The starting design was a 71-residue helical minibinder that laid its second helix across the strands and an adjoining helix of a DUF4258 domain-containing protein, while its first helix leaned on the target's C-terminal helix. All structures and binding changes described here were computed, not measured.

Target sequence: MKNFRKAKEFFWTNHAQRKMRFYRLSESRVKRVLHTPKRVEQGIAPDTAAMMQRAGTLKHPYEIWVMVQDTDKHRKIISAWRYPGTTKPGEPLPEEILREVELSIKQ

Starting binder: MSEREEKEKEAEKTLEAVEKMAKELGKLLREIIKNPGDEEAIRKFAAGSIALQQLADMLYVLIEELIEDEQ

This is the structural model for those sequences.
Amino acid sequence: MKNFRKAKEFFWTNHAQRKMRFYRLSESRVKRVLHTPKRVEQGIAPDTAAMMQRAGTLKHPYEIWVMVQDTDKHRKIISAWRYPGTTKPGEPLPEEILREVELSIKQ
Amino acid sequence: MSEREEKEKEAEKTLEAVEKMAKELGKLLREIIKNPGDEEAIRKFAAGSIALQQLADMLYVLIEELIEDEQ
């Protein structure tokens, strides 16, 4: 049966491809983030995640981020970008923002 | 509900979230302008900016899928 041996195929959205061109990120570089992420954060949208790796130098650090949405058959690549500097793990969204976003998404 | 109607509903909800997130980020930015040393407000703004980017990216994908379904 397909399901017990299933490997998810990547689906590269047009939007992600445009972001990758803008940020000069190859498919290989994106796949590397997804295979060995330094950090994985749960996304705001259903079944989404954002994964990152550190890049740059100690003096000029930046991060490479990839956002995905998983379905039963595909890992859809939603976006990719370079973030200047570093982010801290697990920082919560402000309560005000969480309340507004949750009401909108849940409805 | 059809698959297209489900995508339309998801896109509308995502758009509403984008609008609300942008309003909240504006409030945070005004707080930071008044008190640039407020590290908590700065952290909240940074986290919210990343979240807004995620919502906008998802919205773009949903819109592209709706356009493709018209063909």
């Amino acid at each position: 049966m397909k399901n017990f041996r299933k490997a998810k195929e990547f689906f590269w959205t047009n939007h992600a491809q445009r972001k990758m061109r803008f940020y000069r990120l190859s498919e290989s570089r994106v796949k590397r983030v997804l295979h060995t992420p330094k950090r994985v954060e749960q996304g705001i949208a259903p079944d989404t995640a954002a994964m990152m790796q550190r890049a740059g130098t100690l003096k000029h650090p930046y991060e490479i981020w990839v956002m995905v949405q998983d379905t039963d058959k595909h890992r859809k690549i939603i976006s990719a970008w370079r973030y200047p500097g570093t982010t801290k793990p697990g920082e919560p969204l402000p309560e005000e923002i969480l309340r507004e976003v949750e009401l909108s998404i849940k409805q | 509900m059809s698959e297209r109607e489900e995508k339309e509903k998801e896109a509308e909800k995502t758009l509403e979230a984008v609008e609300k997130m942008a309003k909240e980020l504006g409030k945070l930015l005004r707080e930071i302008i008044k008190n640039p040393g407020d590290e908590e407000a700065i952290r909240k703004f940074a986290a919210g900016s990343i979240a807004l980017q995620q919502l906008a990216d998802m919205l773009y994908v949903l819109i592209e899928e709706l356009i493709e379904d018209e063909q």

Along helix 2, binder Gln54 hydrogen-bonded to the backbone of target Ile44. Binder Asp57 bonded to target His15 and Ser79 and paired with Lys19, while binder Val61 rested against target Thr13, His15 and Ile78. Farther along, binder Glu64 and Glu65 formed salt bridges with target Arg18 and Lys76. Each variant was made from the best design so far, the parent.

The Glu16Lys, Lys44Arg, Ile50Trp and Met58Tyr variant, set against the starting design, was predicted to be a far stronger binder. Ile50 had only grazed target Thr87, whereas the tryptophan nestled among Trp65, Trp81, Tyr83 and Pro92, surroundings well suited to a broad ring. Tyr58 kept the methionine's contact with target Ala45 and added a hydrogen bond to Gln69. Lys16 and Arg44 made no lasting contacts, so the aromatics probably mattered most, though neither was tested alone. This variant became the parent.

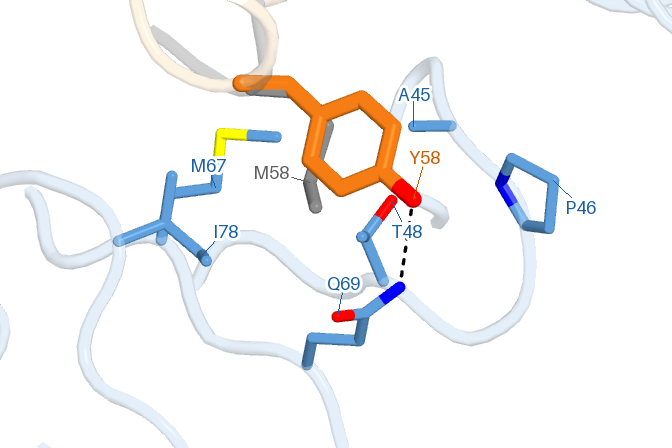
Met58Tyr, with the old side chain in gray, the new one in orange, and target residues including Ala45, Gln69 and Ile78 in blue. Each close-up shows one of several predicted models, with close polar atoms joined by dashes; only those that persist from model to model count as bonds in the text.

With Lys13Glu, Lys20Arg, Met21Glu and Val61Phe, the binder was predicted to bind far less tightly. No reliable placement emerged, so any explanation rests on the parent. There, Lys13 bonded to the backbone of target Ile105 and Lys20 paired with Glu100. New acids on helix 1 may have repelled that acidic target helix, and phenylalanine may have crowded the valine's site.

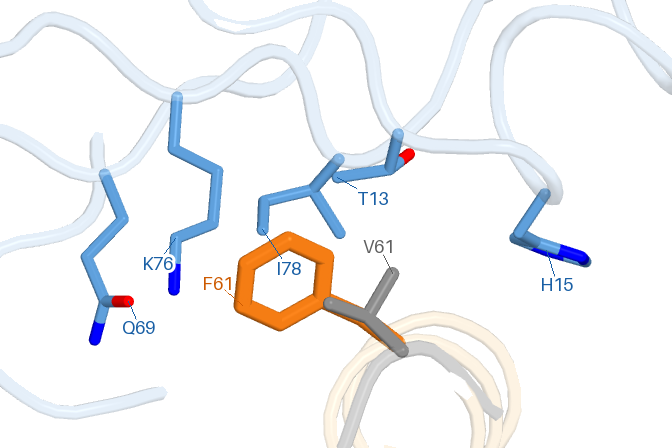
Val61Phe laid onto the parent's pose, near target Thr13, His15 and Ile78.

Glu10Trp, Ala17Asp, Gln54Val and Val61Leu greatly weakened predicted binding. Valine could not reproduce the glutamine's bond to the target's Ile44 backbone and lay against Trp81 and Leu93 instead. Leu61 kept target Ile78 but exchanged Thr13 and His15 for Gln69. The binder shifted and its Tyr58 lost the bond to Gln69, suggesting that helix 2 had slipped out of register.

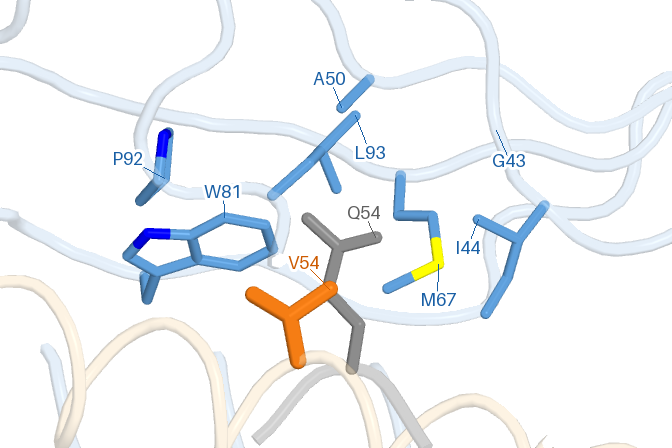
Gln54Val among target Ile44, Met67, Trp81 and Leu93.

For Ala17Ser, Gln54Val, Asp57Ile and Tyr58Glu, the prediction was that binding went sharply down. The complex could not be modelled with confidence. Valine and isoleucine have no polar side-chain groups to offer the target's Ile44 backbone, His15, Lys19 or Ser79, so the polar centre of the interface was probably dismantled.

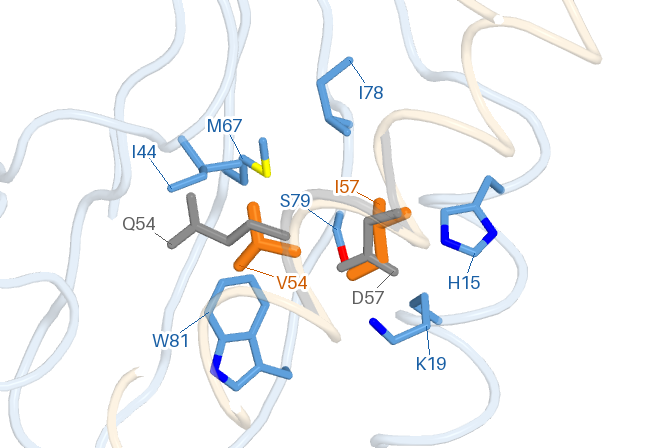
Gln54Val and Asp57Ile laid onto the parent's pose, near target His15, Lys19, Ile44 and Ser79.

The binder was next altered by Arg43Leu, Ala47Asn and Leu55Gly, and its modelled grip was greatly loosened, leaving its position uncertain. Arg43 had no regular partner in the parent, but Ala47 touched target Pro94 and Leu55 covered Ile44 and Val101. Asparagine is a polar replacement at a nonpolar contact, and glycine both removes packing and tends to destabilize a helix.

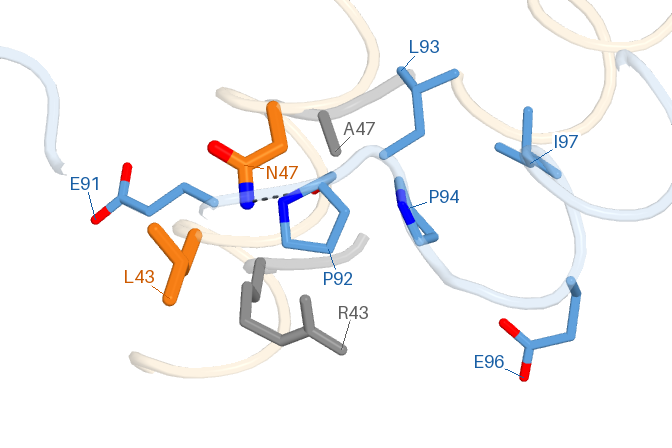
Ala47Asn and Arg43Leu beside target Glu91, Pro94, Glu96 and Ile97.

Set against the parent, the Ala51Ile, Gln53Ile and Glu68Asp variant was a much weaker predicted binder. Ile51 kept target Ile44 and reached Leu93, but Ile53 gave up the glutamine's contact with Trp81, and the shorter Asp68 lost a hydrogen bond to Asn14. Binder Ala47 and Trp50 also parted from target Pro94 and Tyr83, as though added bulk had wedged the surfaces apart.

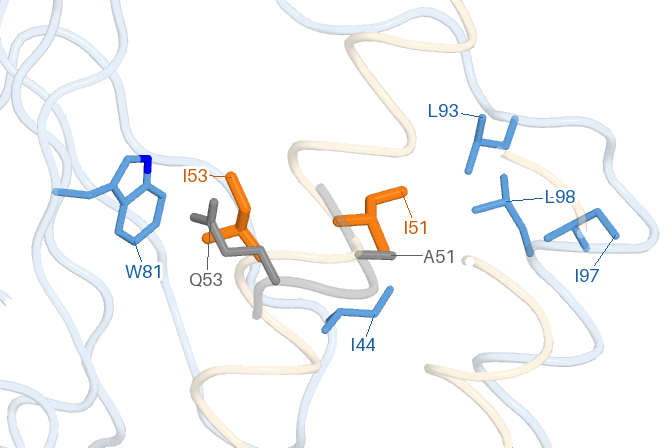
Ala51Ile and Gln53Ile with target Ile44, Trp81 and Leu93.

With Trp50Tyr, Gln54Val, Leu55Trp and Glu64Tyr, the binder was expected to hold the target much less tightly. It found no convincing orientation. The substitutions shrank the ring in the target's aromatic pocket, removed the amide that bonded to Ile44, added bulk beside that same residue and took away the charge facing Arg18. Any of these could have contributed.

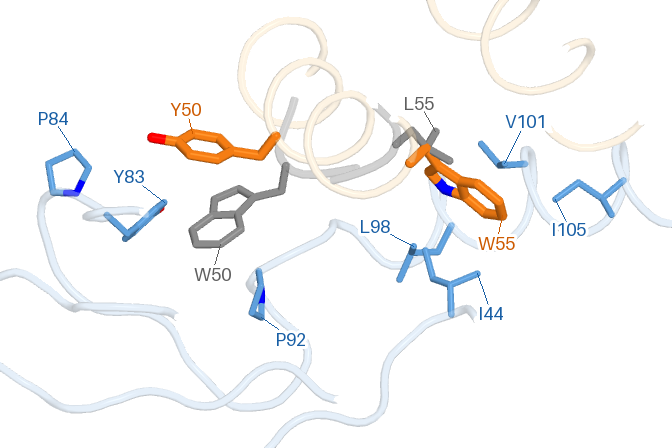
Trp50Tyr and Leu55Trp with target Ile44, Tyr83, Pro92 and Val101.

Glu10Asp, Gln53Ser and Glu65Ile severely weakened computed binding, and the docking became unreliable. Glu10 had only brushed the target, so the likelier causes lay on helix 2. Serine is probably too short to lie against target Trp81 as the glutamine did, and isoleucine cannot form the salt bridge to Lys76.

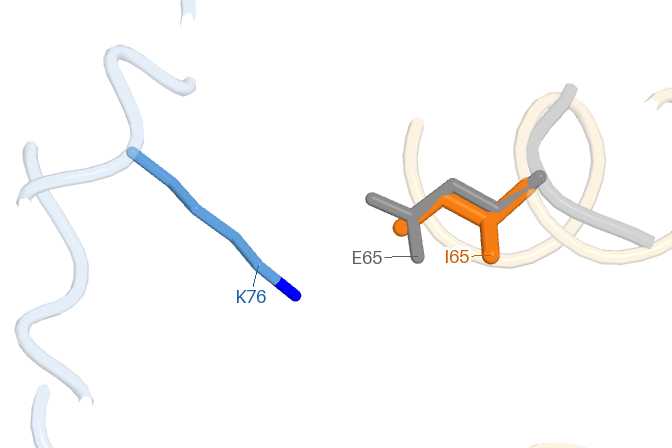
Glu65Ile beside target Lys76.

The call for Gln53Phe, Gln54Phe, Val61Trp and Glu68Tyr was that predicted binding fell steeply. No trustworthy complex resulted. Large rings replaced smaller side chains that had fitted against target Trp81, Ile44, His15 and Asn14, plausibly overfilling that face while sacrificing the backbone bond made by binder Gln54.

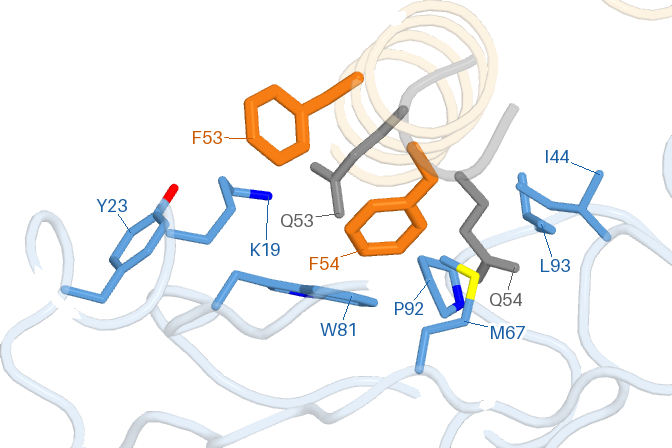
Gln54Phe and Gln53Phe near target Lys19, Ile44, Met67 and Trp81.

Lys20Arg, Tyr58Phe and Glu64Tyr were then introduced, and the computed grip loosened greatly, with no well-defined binding mode. Phenylalanine lacks the hydroxyl that presumably bonded to target Gln69, and tyrosine cannot replace an acid opposite Arg18. Arginine kept the charge facing target Glu100, although its effect could not be separated from the others.

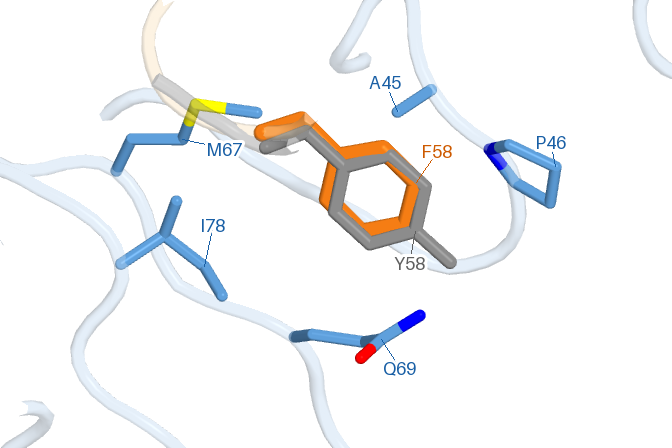
Tyr58Phe with target Ala45, Gln69 and Ile78.

The Ala51Ser, Gln53Ile and Gln54Met variant was predicted to be a far weaker binder than the parent. Its placement was doubtful. Methionine is about as long as glutamine but cannot donate a hydrogen bond to the target's Ile44 backbone, and serine put a hydroxyl where alanine had touched that nonpolar residue. Ile53 may again have let go of target Trp81.

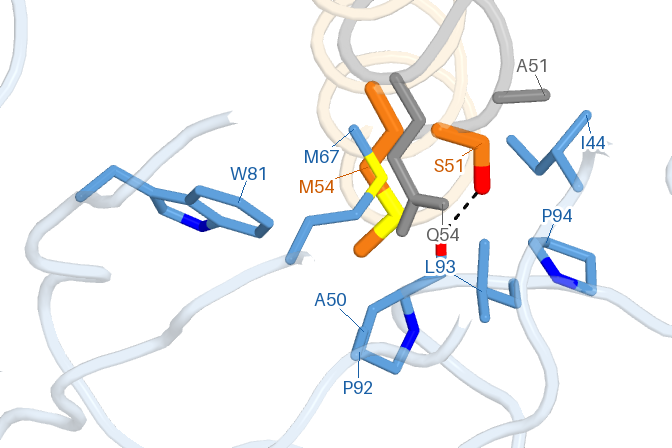
Gln54Met and Ala51Ser among target Ile44, Met67 and Leu93.

With Lys20Tyr, Gln54Asp and Asp57Asn, the binder appeared in the prediction to bind much less tightly, and it settled in no clear position. Aspartate is shorter than glutamine and lacks its hydrogen-bond donor, while the other substitutions removed the charges paired with target Glu100 and Lys19. Being polar may not have been enough at the centre of this interface.

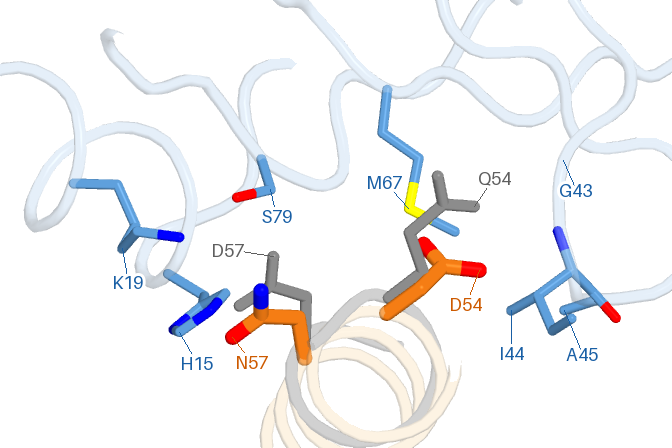
Gln54Asp and Asp57Asn laid onto the parent's pose, near target His15, Lys19, Ile44 and Ser79.

Glu10Gly, Tyr60Thr and Val61Tyr weakened modelled binding by a wide margin. Locally little seemed amiss: Thr60 still touched target His15, and Tyr61 kept the valine's partners while bonding to Lys76. However, the binder moved, separating its Ala47, Trp50 and Ala51 from target Pro94, Trp65 and Ile44. Accommodating the larger ring may have cost packing farther along the helix.

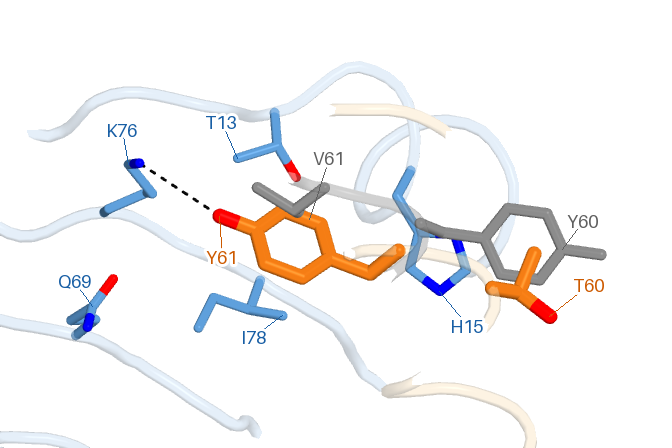
Val61Tyr and Tyr60Thr with target Thr13, His15, Lys76 and Ile78.

For Trp50Ile, Ala51Pro and Tyr58Lys, predicted binding was far down. Within the target's aromatic pocket, isoleucine reached only Tyr83. Pro51 touched target Leu93 in place of Ile44 and may have strained helix 2. Lys58 preserved the contacts with target Ala45 and Gln69, which points toward the underfilled pocket or the proline.

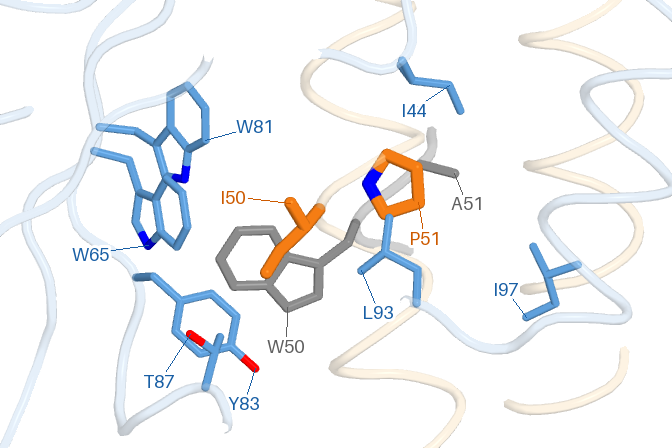
Trp50Ile and Ala51Pro with target Ile44, Trp65, Trp81, Tyr83 and Leu93.

The binder was next altered by Met21Val, Gly48Phe and Ala56Val, and its modelled grip was tightened. Where glycine had offered nothing, Phe48 lay against target Ile97, and Val21 met Val101, which the methionine had only skimmed. Val56 stayed clear of the target. Binder Ala47 also reached Ile97, and Arg44 paired with target Glu100. Better coverage of the C-terminal helix's nonpolar face is a reasonable explanation, perhaps helped by removing a helical glycine. All three substitutions were carried forward.

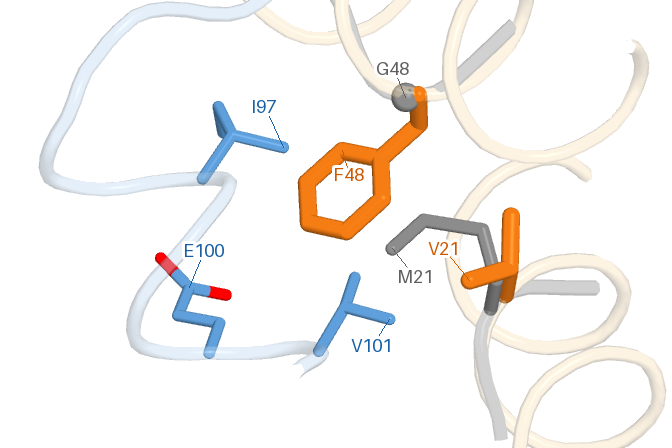
Gly48Phe and Met21Val beside target Ile97, Glu100 and Val101.

Set against this new parent, the Lys20His, Tyr60Gln and Glu64Thr variant was predicted to be a roughly equivalent binder. Like the lysine, His20 hydrogen-bonded to target Glu100, and it also touched Ser104. Gln60 stayed against target His15. Thr64 lost the salt bridge to target Arg18 and the bond to the His15 backbone, so these were apparently either dispensable or offset elsewhere. The parent was retained.

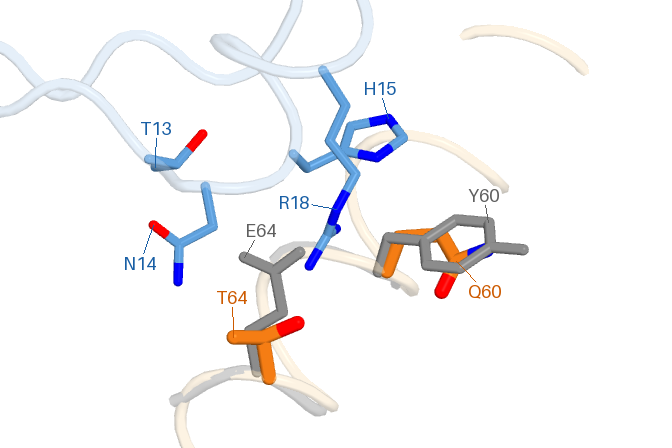
Glu64Thr and Tyr60Gln near target Asn14, His15 and Arg18.

With Lys20Phe, Ala46Lys and Glu70Ser, the binder was predicted to bind more tightly. On helix 1, Phe20 traded the lysine's bond to the target's Glu100 backbone for packing across Glu100, Val101 and Ser104. Binder Glu10 gained contact with target Pro46, and Lys16 bonded to the backbone of target Gln107. Neither Lys46 nor Ser70 engaged the target, making the ring the likeliest contributor, though indirect effects were possible. This variant became the parent.

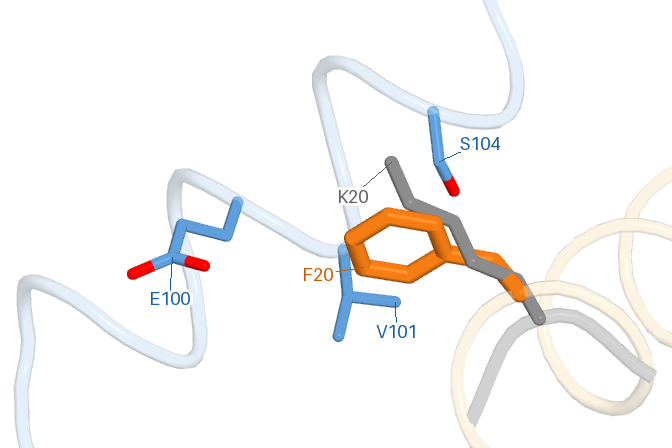
Lys20Phe with target Glu100, Val101 and Ser104.

Ala17Leu, Val21Ile and Trp50Ile greatly weakened predicted binding. Leu17 packed against target Glu100 and Val101, and Ile21 against Ile97, but Ile50 left the aromatic pocket and merely brushed Thr87. Binder Lys16 also lost its bond to target Gln107. Extra packing on helix 1 seemingly could not make up for the tryptophan, and the parent stood.

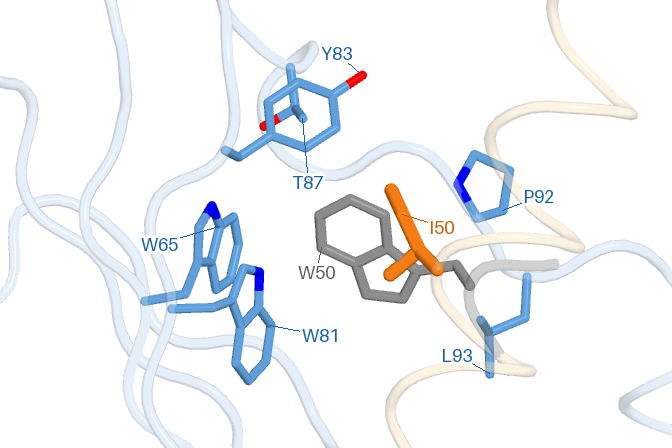
Trp50Ile among target Trp65, Trp81, Tyr83, Thr87 and Pro92.

The best design overall combined Glu16Lys, Lys20Phe, Met21Val, Lys44Arg, Ala46Lys, Gly48Phe, Ile50Trp, Ala56Val, Met58Tyr and Glu70Ser. It was predicted to bind far more strongly than the starting design, with a confidently modelled interface.

Its sequence: MSEREEKEKEAEKTLKAVEFVAKELGKLLREIIKNPGDEEAIRRFKAFSWALQQLVDYLYVLIEELIEDSQ

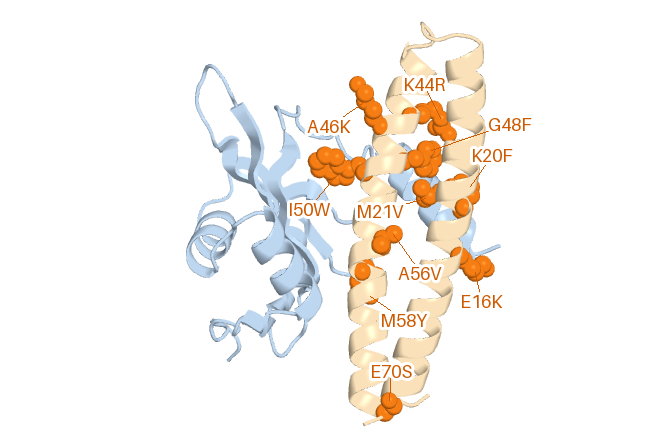
The whole final complex, with the target in pale blue, the binder in pale orange and side chains that differ from the start as orange spheres.

Because substitutions always came in groups, the preferences of individual positions are inferences. The predictions favor a tryptophan at binder position 50, filling the target pocket of Trp65, Trp81, Tyr83, Pro92 and Leu93. They also favor a precise polar centre on helix 2: Gln54 for the target's Ile44 backbone, Asp57 for its His15, Lys19 and Ser79, and Tyr58 for its Gln69. On the target's C-terminal helix, they favor phenylalanines from binder positions 48 and 20 over Ile97 and Val101, with binder Arg43 and Arg44 answering Glu96 and Glu100. Binder Gln53, Leu55 and Glu65 seem worth keeping, whereas positions 60 and 64 tolerated glutamine and threonine.

What the predictions discourage is shrinking the tryptophan, stripping the central hydrogen bonds, enlarging binder Ala51 or Val61, or putting glycine or proline into the middle of helix 2. They favor adding bulk where the target's nonpolar surface is still uncovered, and keeping side chains compact where the helix already fits closely.